Interviewer: What is the target?

Designer: GldH, a gliding motility-associated lipoprotein from Algoriphagus. The binder is a nanobody, numbered sequentially along its chain.

Interviewer: Here is the target: MKTRNKLVIWGLLLSFGALVSCDGNRAFEEFHAFPGETWTLTDTVKFELNKEPNELGETLIGVRFNENYPFSNLYVNFWVNDSSGNVLETKLLNIPLFDSKSGKPIGKGFGDTFTKFDTLRFPLNEKGRSITILQYMRKEEVEGIEAIGIKILKK

And the starting nanobody: QVQLVESGGGLVQAGDSLTLSCAASGRNFILITMGWFRQHPGKEREFVASIKVRTGKTYYADSVKGRFTISRDDVKNMVYLQMNSLKPEDTAVYYCAARVINRNGSTSSTDIYWGQGTQVTVSS

In silico complex, binder last:
């Protein structure tokens, strides 16, 4: 009787302990998926923040990509906007997706698809309320990018 | 939240076949990919097979191509791994995995969700 209860308790603990998604440390996470796994020059992505930046920790940009992506890096323009839509900051981000020496994809893999998070090396402007991202590969269509996202940690 | 439950593991002889099953359940999620990983003792989990929900496209690790087949029951949110011509090297804990979009708000994750695992042991 007690041994069976311990097994149930251990099973439940293992179930809770096996949660590989670390929801507890994130304050915000959204991804935008691109139709046809192709990011066009006009497909501007916007994320509305749910809290003020001074209540938030580190910001990470996430890229979900597949092995059809023909380049080693992804360049994106990154804007921080205030509540009225005024641009507060503009950054050009360089996101390595494939290791330049081995040619292997960087990030966690699931089939032919990989997800990579890069930490932004700058804080968000305290008046920032939204983030806008657009590919800057100088191509009308960029194949092999499945989604772009923002993850912001607590603190 | 999605919950993944595996079944069908066990002890078999080299050359035998085995079918693993995984059920995805819960509310407020959209499945994007379902698949299988395995973990050998003292090693990290490695990819085995996956199927994309929208297109049905499948992917296999080189070590299992031609021997393993992944399939899905769209109606029941079930994924199956048919493992043929099993080798002792296939001995591992097999984990069902899913990539989802949660519908519950701005804190949703697109990370991989994992089942509890089921042991597969292939003896010589």
């Amino acid at each position: 009787m007690k041994t069976r209860n311990k097994l149930v308790i251990w099973g439940l603990l293992l179930s809770f302990g096996a949660l590989v998604s670390c929801d507890g440390n994130r304050a915000f996470e959204e991804f935008h998926a691109f139709p046809g796994e192709t990011w066009t020059l006009t497909d501007t992505v916007k994320f509305e923040l749910n809290k003020e930046p001074n209540e938030l920790g580190e910001t990470l940009i996430g890229v979900r990509f597949n092995e059809n992506y023909p380049f080693s890096n992804l360049y994106v323009n990154f804007w921080v906007n205030d509540s009225s839509g005024n641009v507060l900051e503009t950054k050009l981000l360089n996101i390595p997706l494939f290791d330049s020496k081995s040619g292997k994809p960087i990030g966690k893999g699931f089939g032919d698809t990989f997800t990579k998070f890069d930490t932004l090396r700058f804080p968000l402007n305290e008046k920032g309320r939204s983030i806008t991202i657009l590919q800057y590969m100088r191509k009308e269509e960029v194949e092999g990018i499945e989604a772009i996202g923002i993850k912001i940690l607590k603190k | 939240q999605v919950q993944l439950v595996e079944s069908g593991g066990g002890l078999v002889q080299a050359g035998d076949s085995l079918t693993l099953s995984c059920a995805a359940s819960g509310r407020n999620f959209i499945l994007i990919t379902m698949g299988w990983f395995r973990q050998h003792p003292g090693k990290e989990r490695e990819f085995v097979a996956s199927i994309k929900v929208r297109t049905g496209k499948t992917y296999y690790a080189d070590s299992v191509k031609g021997r393993f087949t992944i399939s899905r029951d769209d109606v029941k949110n079930m994924v199956y791994l048919q493992m043929n011509s099993l080798k002792p090297e296939d001995t591992a804990v097999y984990y069902c995995a899913a990539r989802v979009i949660n519908r519950n708000g701005s804190t949703s994750s697109t990370d991989i969700y994992w089942g509890q695992g089921t042991q597969v042991t292939v003896s010589s």

Where do they meet?

Designer: Around target Phe110, which binder Thr33, Phe37, Phe47, Ser50, Ala97, Arg99 and Ile112 surround. Binder Lys52 pairs with target Glu37, Asp112 and Glu146. Every structure and binding outcome here is computed, not measured.

Interviewer: Would Ser50Asp/Tyr113His make the nanobody hold on more firmly?

Designer: No, less firmly in the prediction. Binder Asp50 still lies against target Phe110, but the pose shifts and binder Lys52 and Tyr59 lose their bonds to target Asp112. A carboxylate may be unwelcome beside that ring and acid.

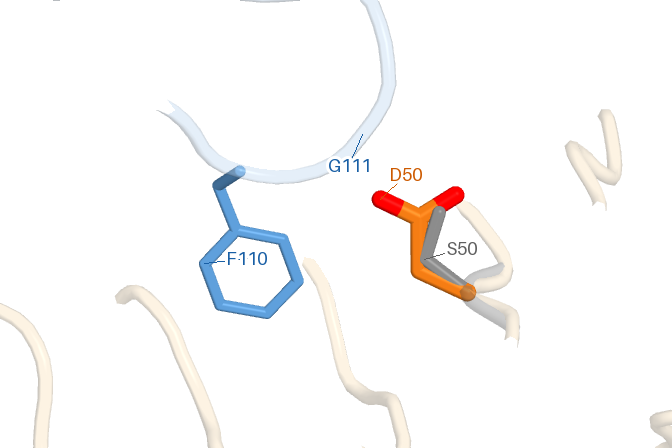
Ser50Asp near target Phe110 and Gly111, old binder overlaid on the new pose, with old side chains gray, new ones orange and target residues blue. These views use one predicted model apiece and draw its polar contacts as dashes; the text goes by what most predictions agree on, which may be fewer bonds.

Interviewer: True or false: Ser50Thr/Ser106Val binds less tightly than the running best.

Designer: False; predicted binding is roughly equal. Binder positions 47 and 50 slip off target Phe110, while Val106 only grazes target Phe31. The starting design stays.

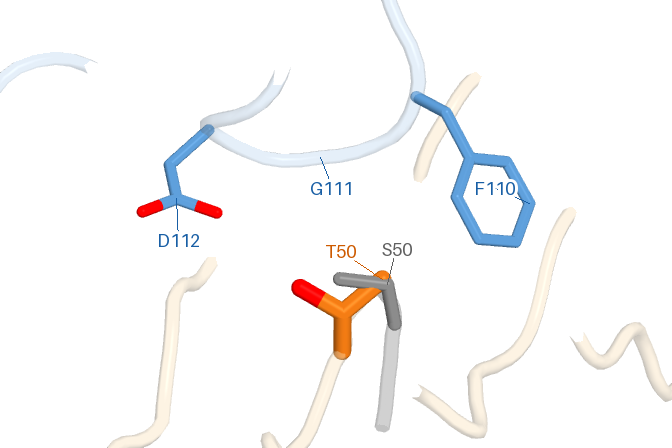
Ser50Thr with target Phe110, Gly111 and Asp112.

Interviewer: Does Lys52Arg/Ser108Thr enhance binding?

Designer: Yes, in the model, and it becomes the running best. In CDR2, Arg52 keeps the salt bridges and adds a hydrogen bond to target Thr113. In CDR3, Thr108 rests against target Glu29 and makes a backbone hydrogen bond to target Arg64. Either substitution could be responsible.

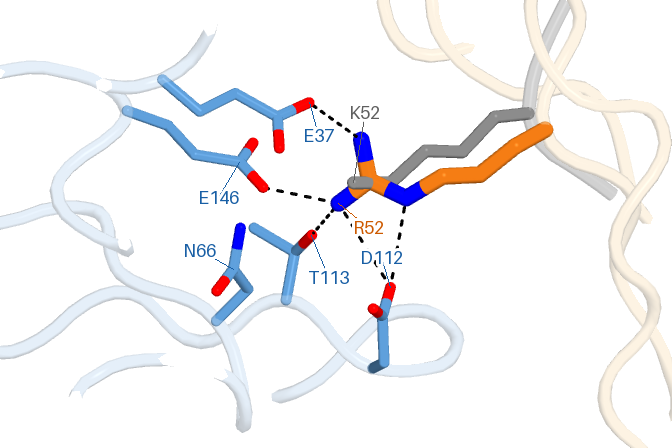
Lys52Arg with target Glu37, Asp112, Thr113 and Glu146.

Interviewer: Does Arg52Lys/Asp111Glu cost us anything?

Designer: Yes, predicted binding falls, so neither is kept. Binder Lys52 makes the same contacts as arginine, which casts suspicion on the longer Glu111. It trades target Arg64 for Arg26 and nears acidic target Asp23, while binder residues 107 to 109 lose backbone hydrogen bonds.

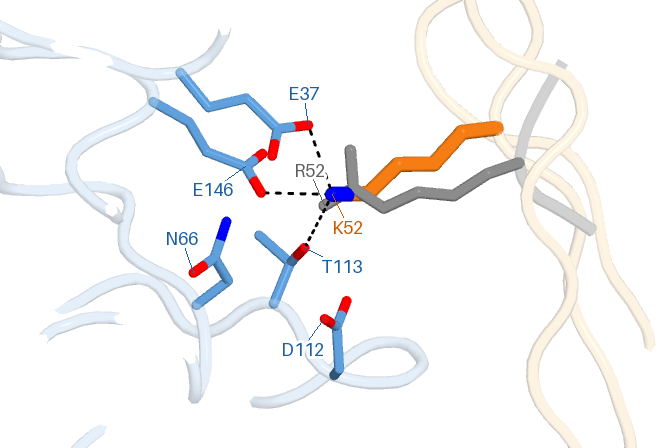
Arg52Lys with target Glu37, Asp112, Thr113 and Glu146.

Interviewer: Judge Gly35Asp/Gly105Ser: does binding drop?

Designer: Yes, the prediction drops sharply, leaving no reliable pose. Binder Gly35 borders target Phe110, and Gly105 shares a backbone hydrogen bond with target Ala33. Either site may lack room for a side chain.

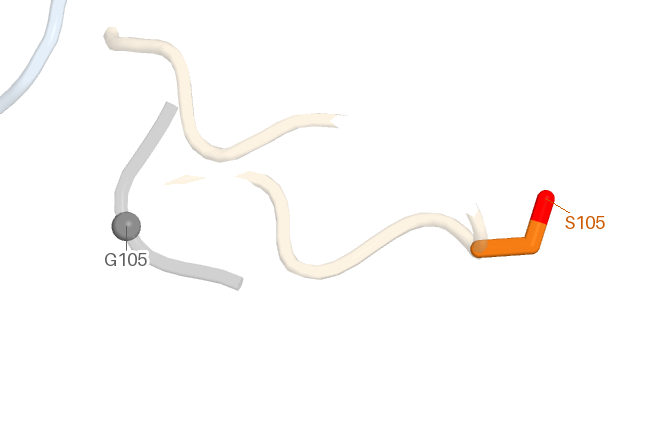
Gly105Ser laid onto the earlier pose, with no target residue close enough to draw.

Interviewer: Does Thr110Asp/Asp111Lys impair binding?

Designer: No, predicted binding improves greatly, and both carry forward. Binder Thr110 only skimmed the target. Asp110 takes over Asp111's salt bridge to target Arg64, pairs backbones with target Phe31 and touches target Ala33 and Ala147. Lys111 contributes little contact, but binder Arg99 now reaches target Thr113 and Glu146. Moving the acid one place seems to seat CDR3 better along the target strand.

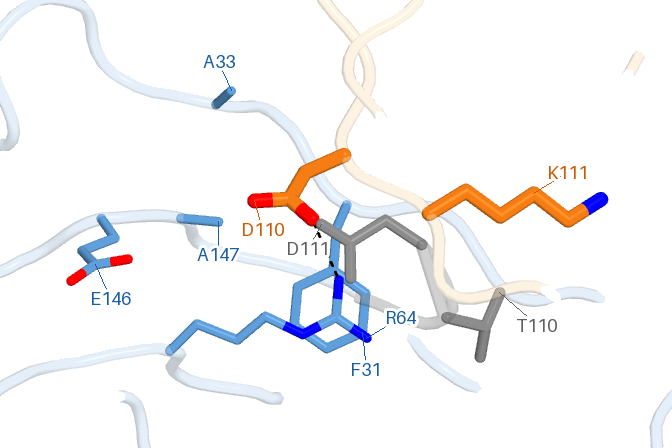
Thr110Asp/Asp111Lys with target Phe31, Ala33 and Arg64, old binder overlaid on the new pose.

Interviewer: With Asn104Lys/Ser109Ile, would the grip be firmer?

Designer: Yes, firmer by prediction, giving a new running best. Binder Ile109 lies against target Glu30, whereas serine just brushed the strand, and binder Thr108 settles onto target Ala33. Added nonpolar surface may help. Position 104 has no stable contact before or after, so its share is unclear.

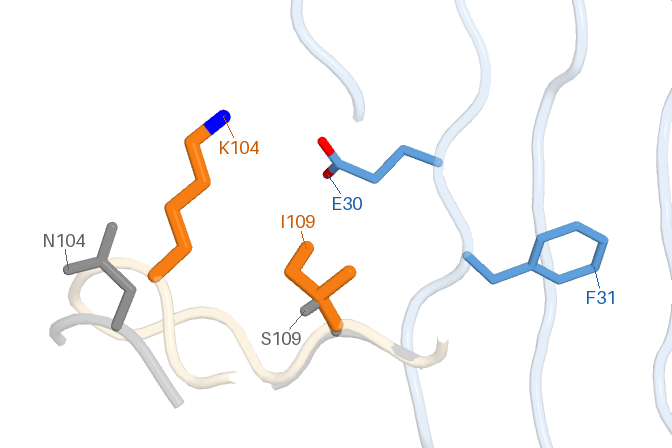
Asn104Lys/Ser109Ile with target Glu30 and Phe31.

Interviewer: True or false: Arg99Val/Asp110Glu binds less tightly.

Designer: True, far less in the model, with no dependable pose. Valine cannot replace binder Arg99's bonds to target Thr113 and Glu146, and glutamate may be too long for Asp110's niche beside target Arg64. The two effects cannot be separated.

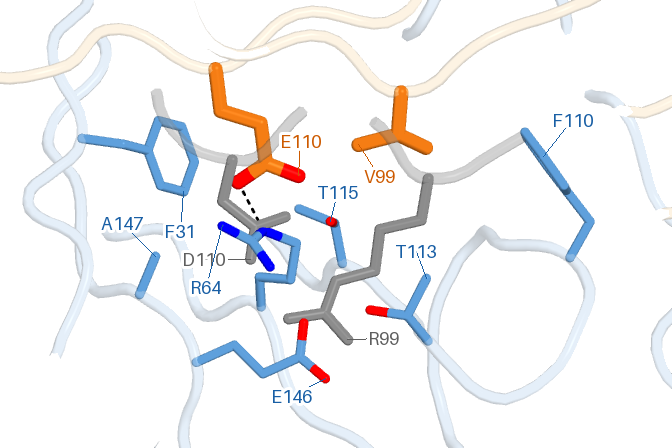
Arg99Val/Asp110Glu with target Phe31, Arg64, Phe110 and Glu146.

Interviewer: Does Gly35Asp/Ser50Asn enhance binding?

Designer: No, it greatly reduces predicted binding. Binder Asn50 hydrogen-bonds to target Phe110's backbone, but binder Thr33 and Ala97 lose contact with that residue. Both trials containing Gly35Asp fare badly, suggesting that an acid disrupts this pocket.

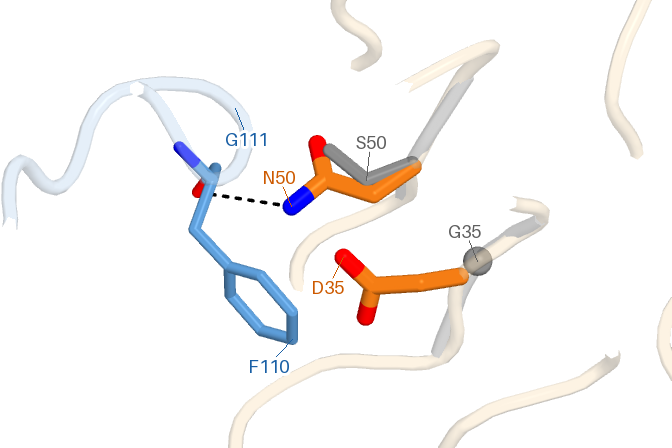
Gly35Asp/Ser50Asn with target Phe110 and Gly111, old binder overlaid on the new pose.

Interviewer: Is there a cost to Arg52Leu/Ile101Pro?

Designer: Yes, a large predicted loss, and the model cannot place the binder with confidence. Leucine offers the target's acids no polar partner. Binder Ile101 hardly touches target Ala33, but proline could distort CDR3.

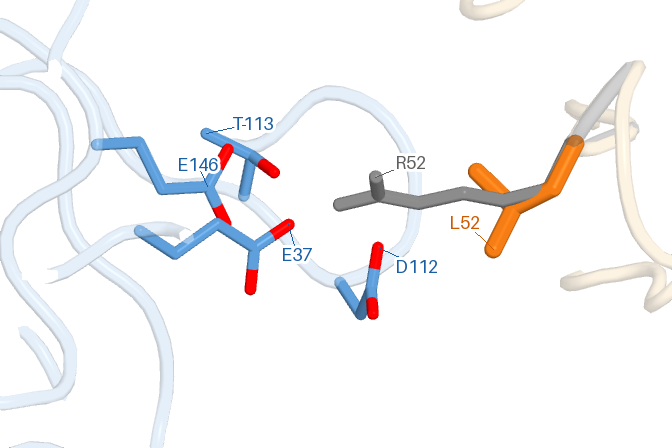
Arg52Leu laid onto the earlier pose, with target Glu37, Asp112, Thr113 and Glu146.

Interviewer: Judge Met34Val/Arg52Gln: does binding drop?

Designer: No, it is expected to hold steady, and the running best stands. Binder Gln52 gives up the salt bridges but hydrogen-bonds to target Asp112, while position 34 stays at the fringe of target Phe110. A positive charge at binder position 52 therefore looks dispensable here.

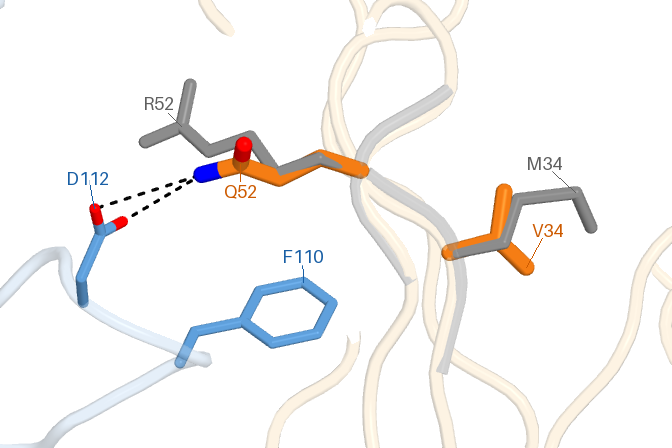
Met34Val/Arg52Gln with target Phe110 and Asp112, old binder overlaid on the new pose.

Interviewer: Does Thr108Gly/Ile112Tyr impair binding?

Designer: No, modelled binding is left intact, though neither is adopted. Binder Gly108 keeps the backbone hydrogen bond to target Ala33, which needs no side chain. Binder Tyr112 covers target Arg64 and Phe110, as isoleucine does.

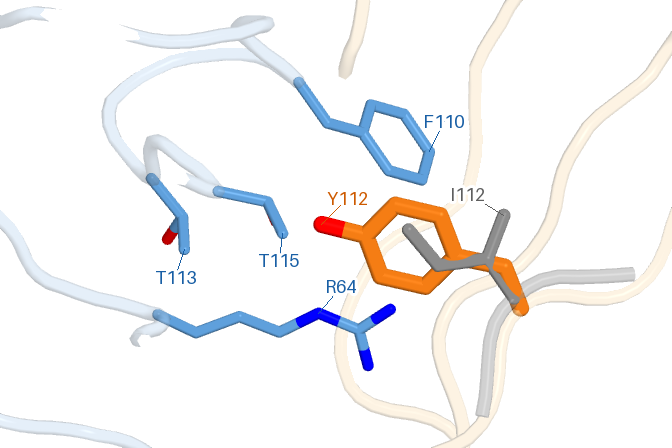
Ile112Tyr with target Arg64 and Phe110.

Interviewer: Would Thr33Ser/Ile109Pro hold on more firmly?

Designer: No, much less firmly in the prediction. Binder Ser33 still meets target Phe110, but Pro109 leaves target Glu30, and binder Thr108 loses its packing against target Ala33. Proline's constrained backbone probably suits this strand-pairing stretch poorly.

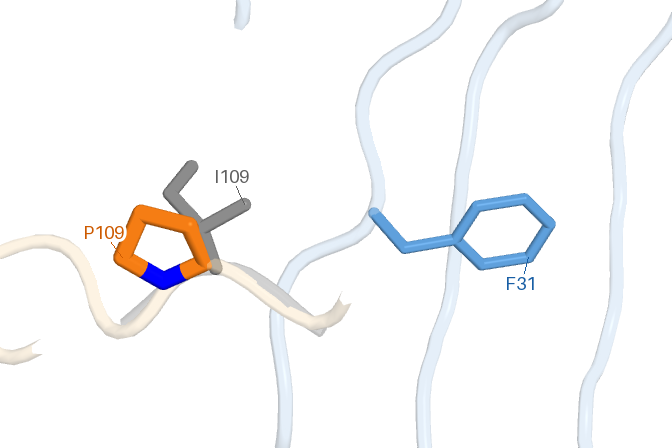
Ile109Pro with target Phe31, old binder overlaid on the new pose.

Interviewer: True or false: Tyr59Phe/Asn102Tyr binds less tightly.

Designer: False; it is predicted to bind more tightly and becomes the running best. Binder Phe59 stays against target Gly111 and Asp112 without tyrosine's hydrogen bond, and position 102 still makes no lasting contact. Binder Lys104 gains a salt bridge to target Glu30, and Thr107 meets target His32. The substituted residues' own contacts don't explain the gain.

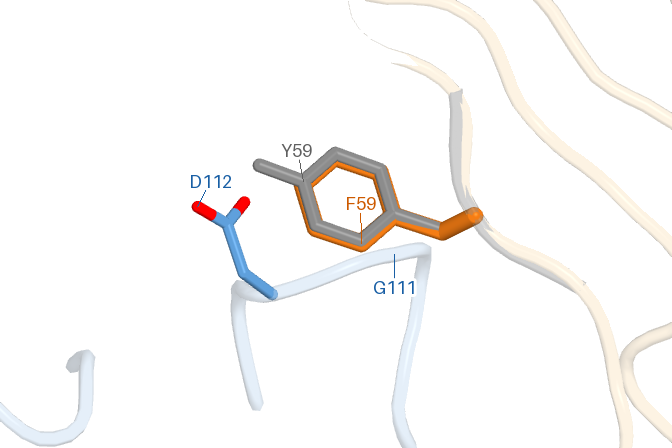
Tyr59Phe with target Gly111 and Asp112, old binder overlaid on the new pose.

Interviewer: Does Ser50His/Arg52His enhance binding?

Designer: No, computed binding declines. Binder His50 adds a hydrogen bond to target Gly111's backbone, but His52 loses arginine's partners. The pose shifts, and binder Phe47 leaves target Phe110 and Gly111, perhaps crowded by His50.

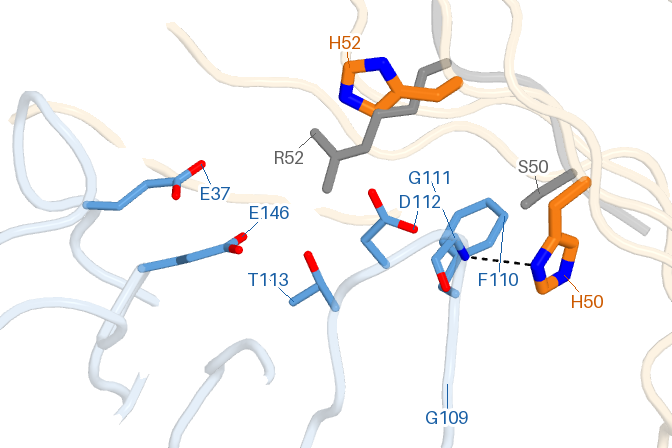
Ser50His/Arg52His with target Phe110, Gly111, Asp112 and Glu146.

Interviewer: Does Thr33Met/Thr108Leu cost us anything?

Designer: No, predicted binding holds, and the running best is unchanged. Binder Met33 still touches target Phe110. Binder Leu108 loses threonine's packing but keeps the backbone bond to target Ala33, again suggesting that the backbone matters most there.

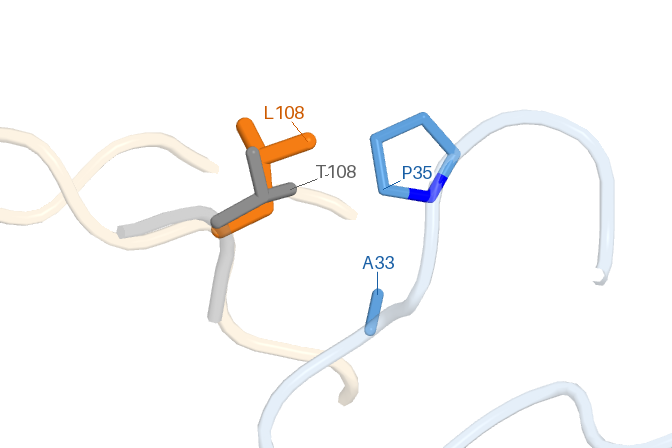
Thr108Leu with target Ala33 and Pro35.

Interviewer: Which design is best overall?

Designer: The one carrying Lys52Arg/Tyr59Phe/Asn102Tyr/Asn104Lys/Ser108Thr/Ser109Ile/Thr110Asp/Asp111Lys, predicted to bind far better than the start, with a confidently modelled interface.

Its sequence: QVQLVESGGGLVQAGDSLTLSCAASGRNFILITMGWFRQHPGKEREFVASIRVRTGKTFYADSVKGRFTISRDDVKNMVYLQMNSLKPEDTAVYYCAARVIYRKGSTTIDKIYWGQGTQVTVSS

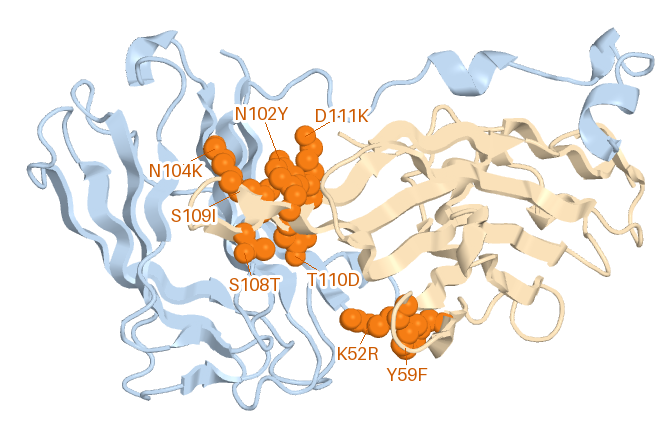
The final complex, target pale blue and binder pale orange, with side chains that differ from the start as orange spheres.

Interviewer: What does this target want from a binder?

Designer: The predictions favor a largely nonpolar pocket for target Phe110, lined by binder Thr33, Phe37, Phe47, Ala97 and Ile112, with glycine at 35 and a small residue at 50. They favor CDR3 pairing backbones with target Phe31 and Ala33, with binder Asp110 facing target Arg64, and Ile109 and Lys104 meeting target Glu30. For the target's acidic Asp112 and Glu146, they favor arginine at binder 99 and a long hydrogen-bond donor at 52.

Binder positions 33, 108 and 112 appear tolerant. The predictions discourage acids beside the pocket, histidines at 50 and 52, and prolines in CDR3, though each of those lessons comes from paired substitutions.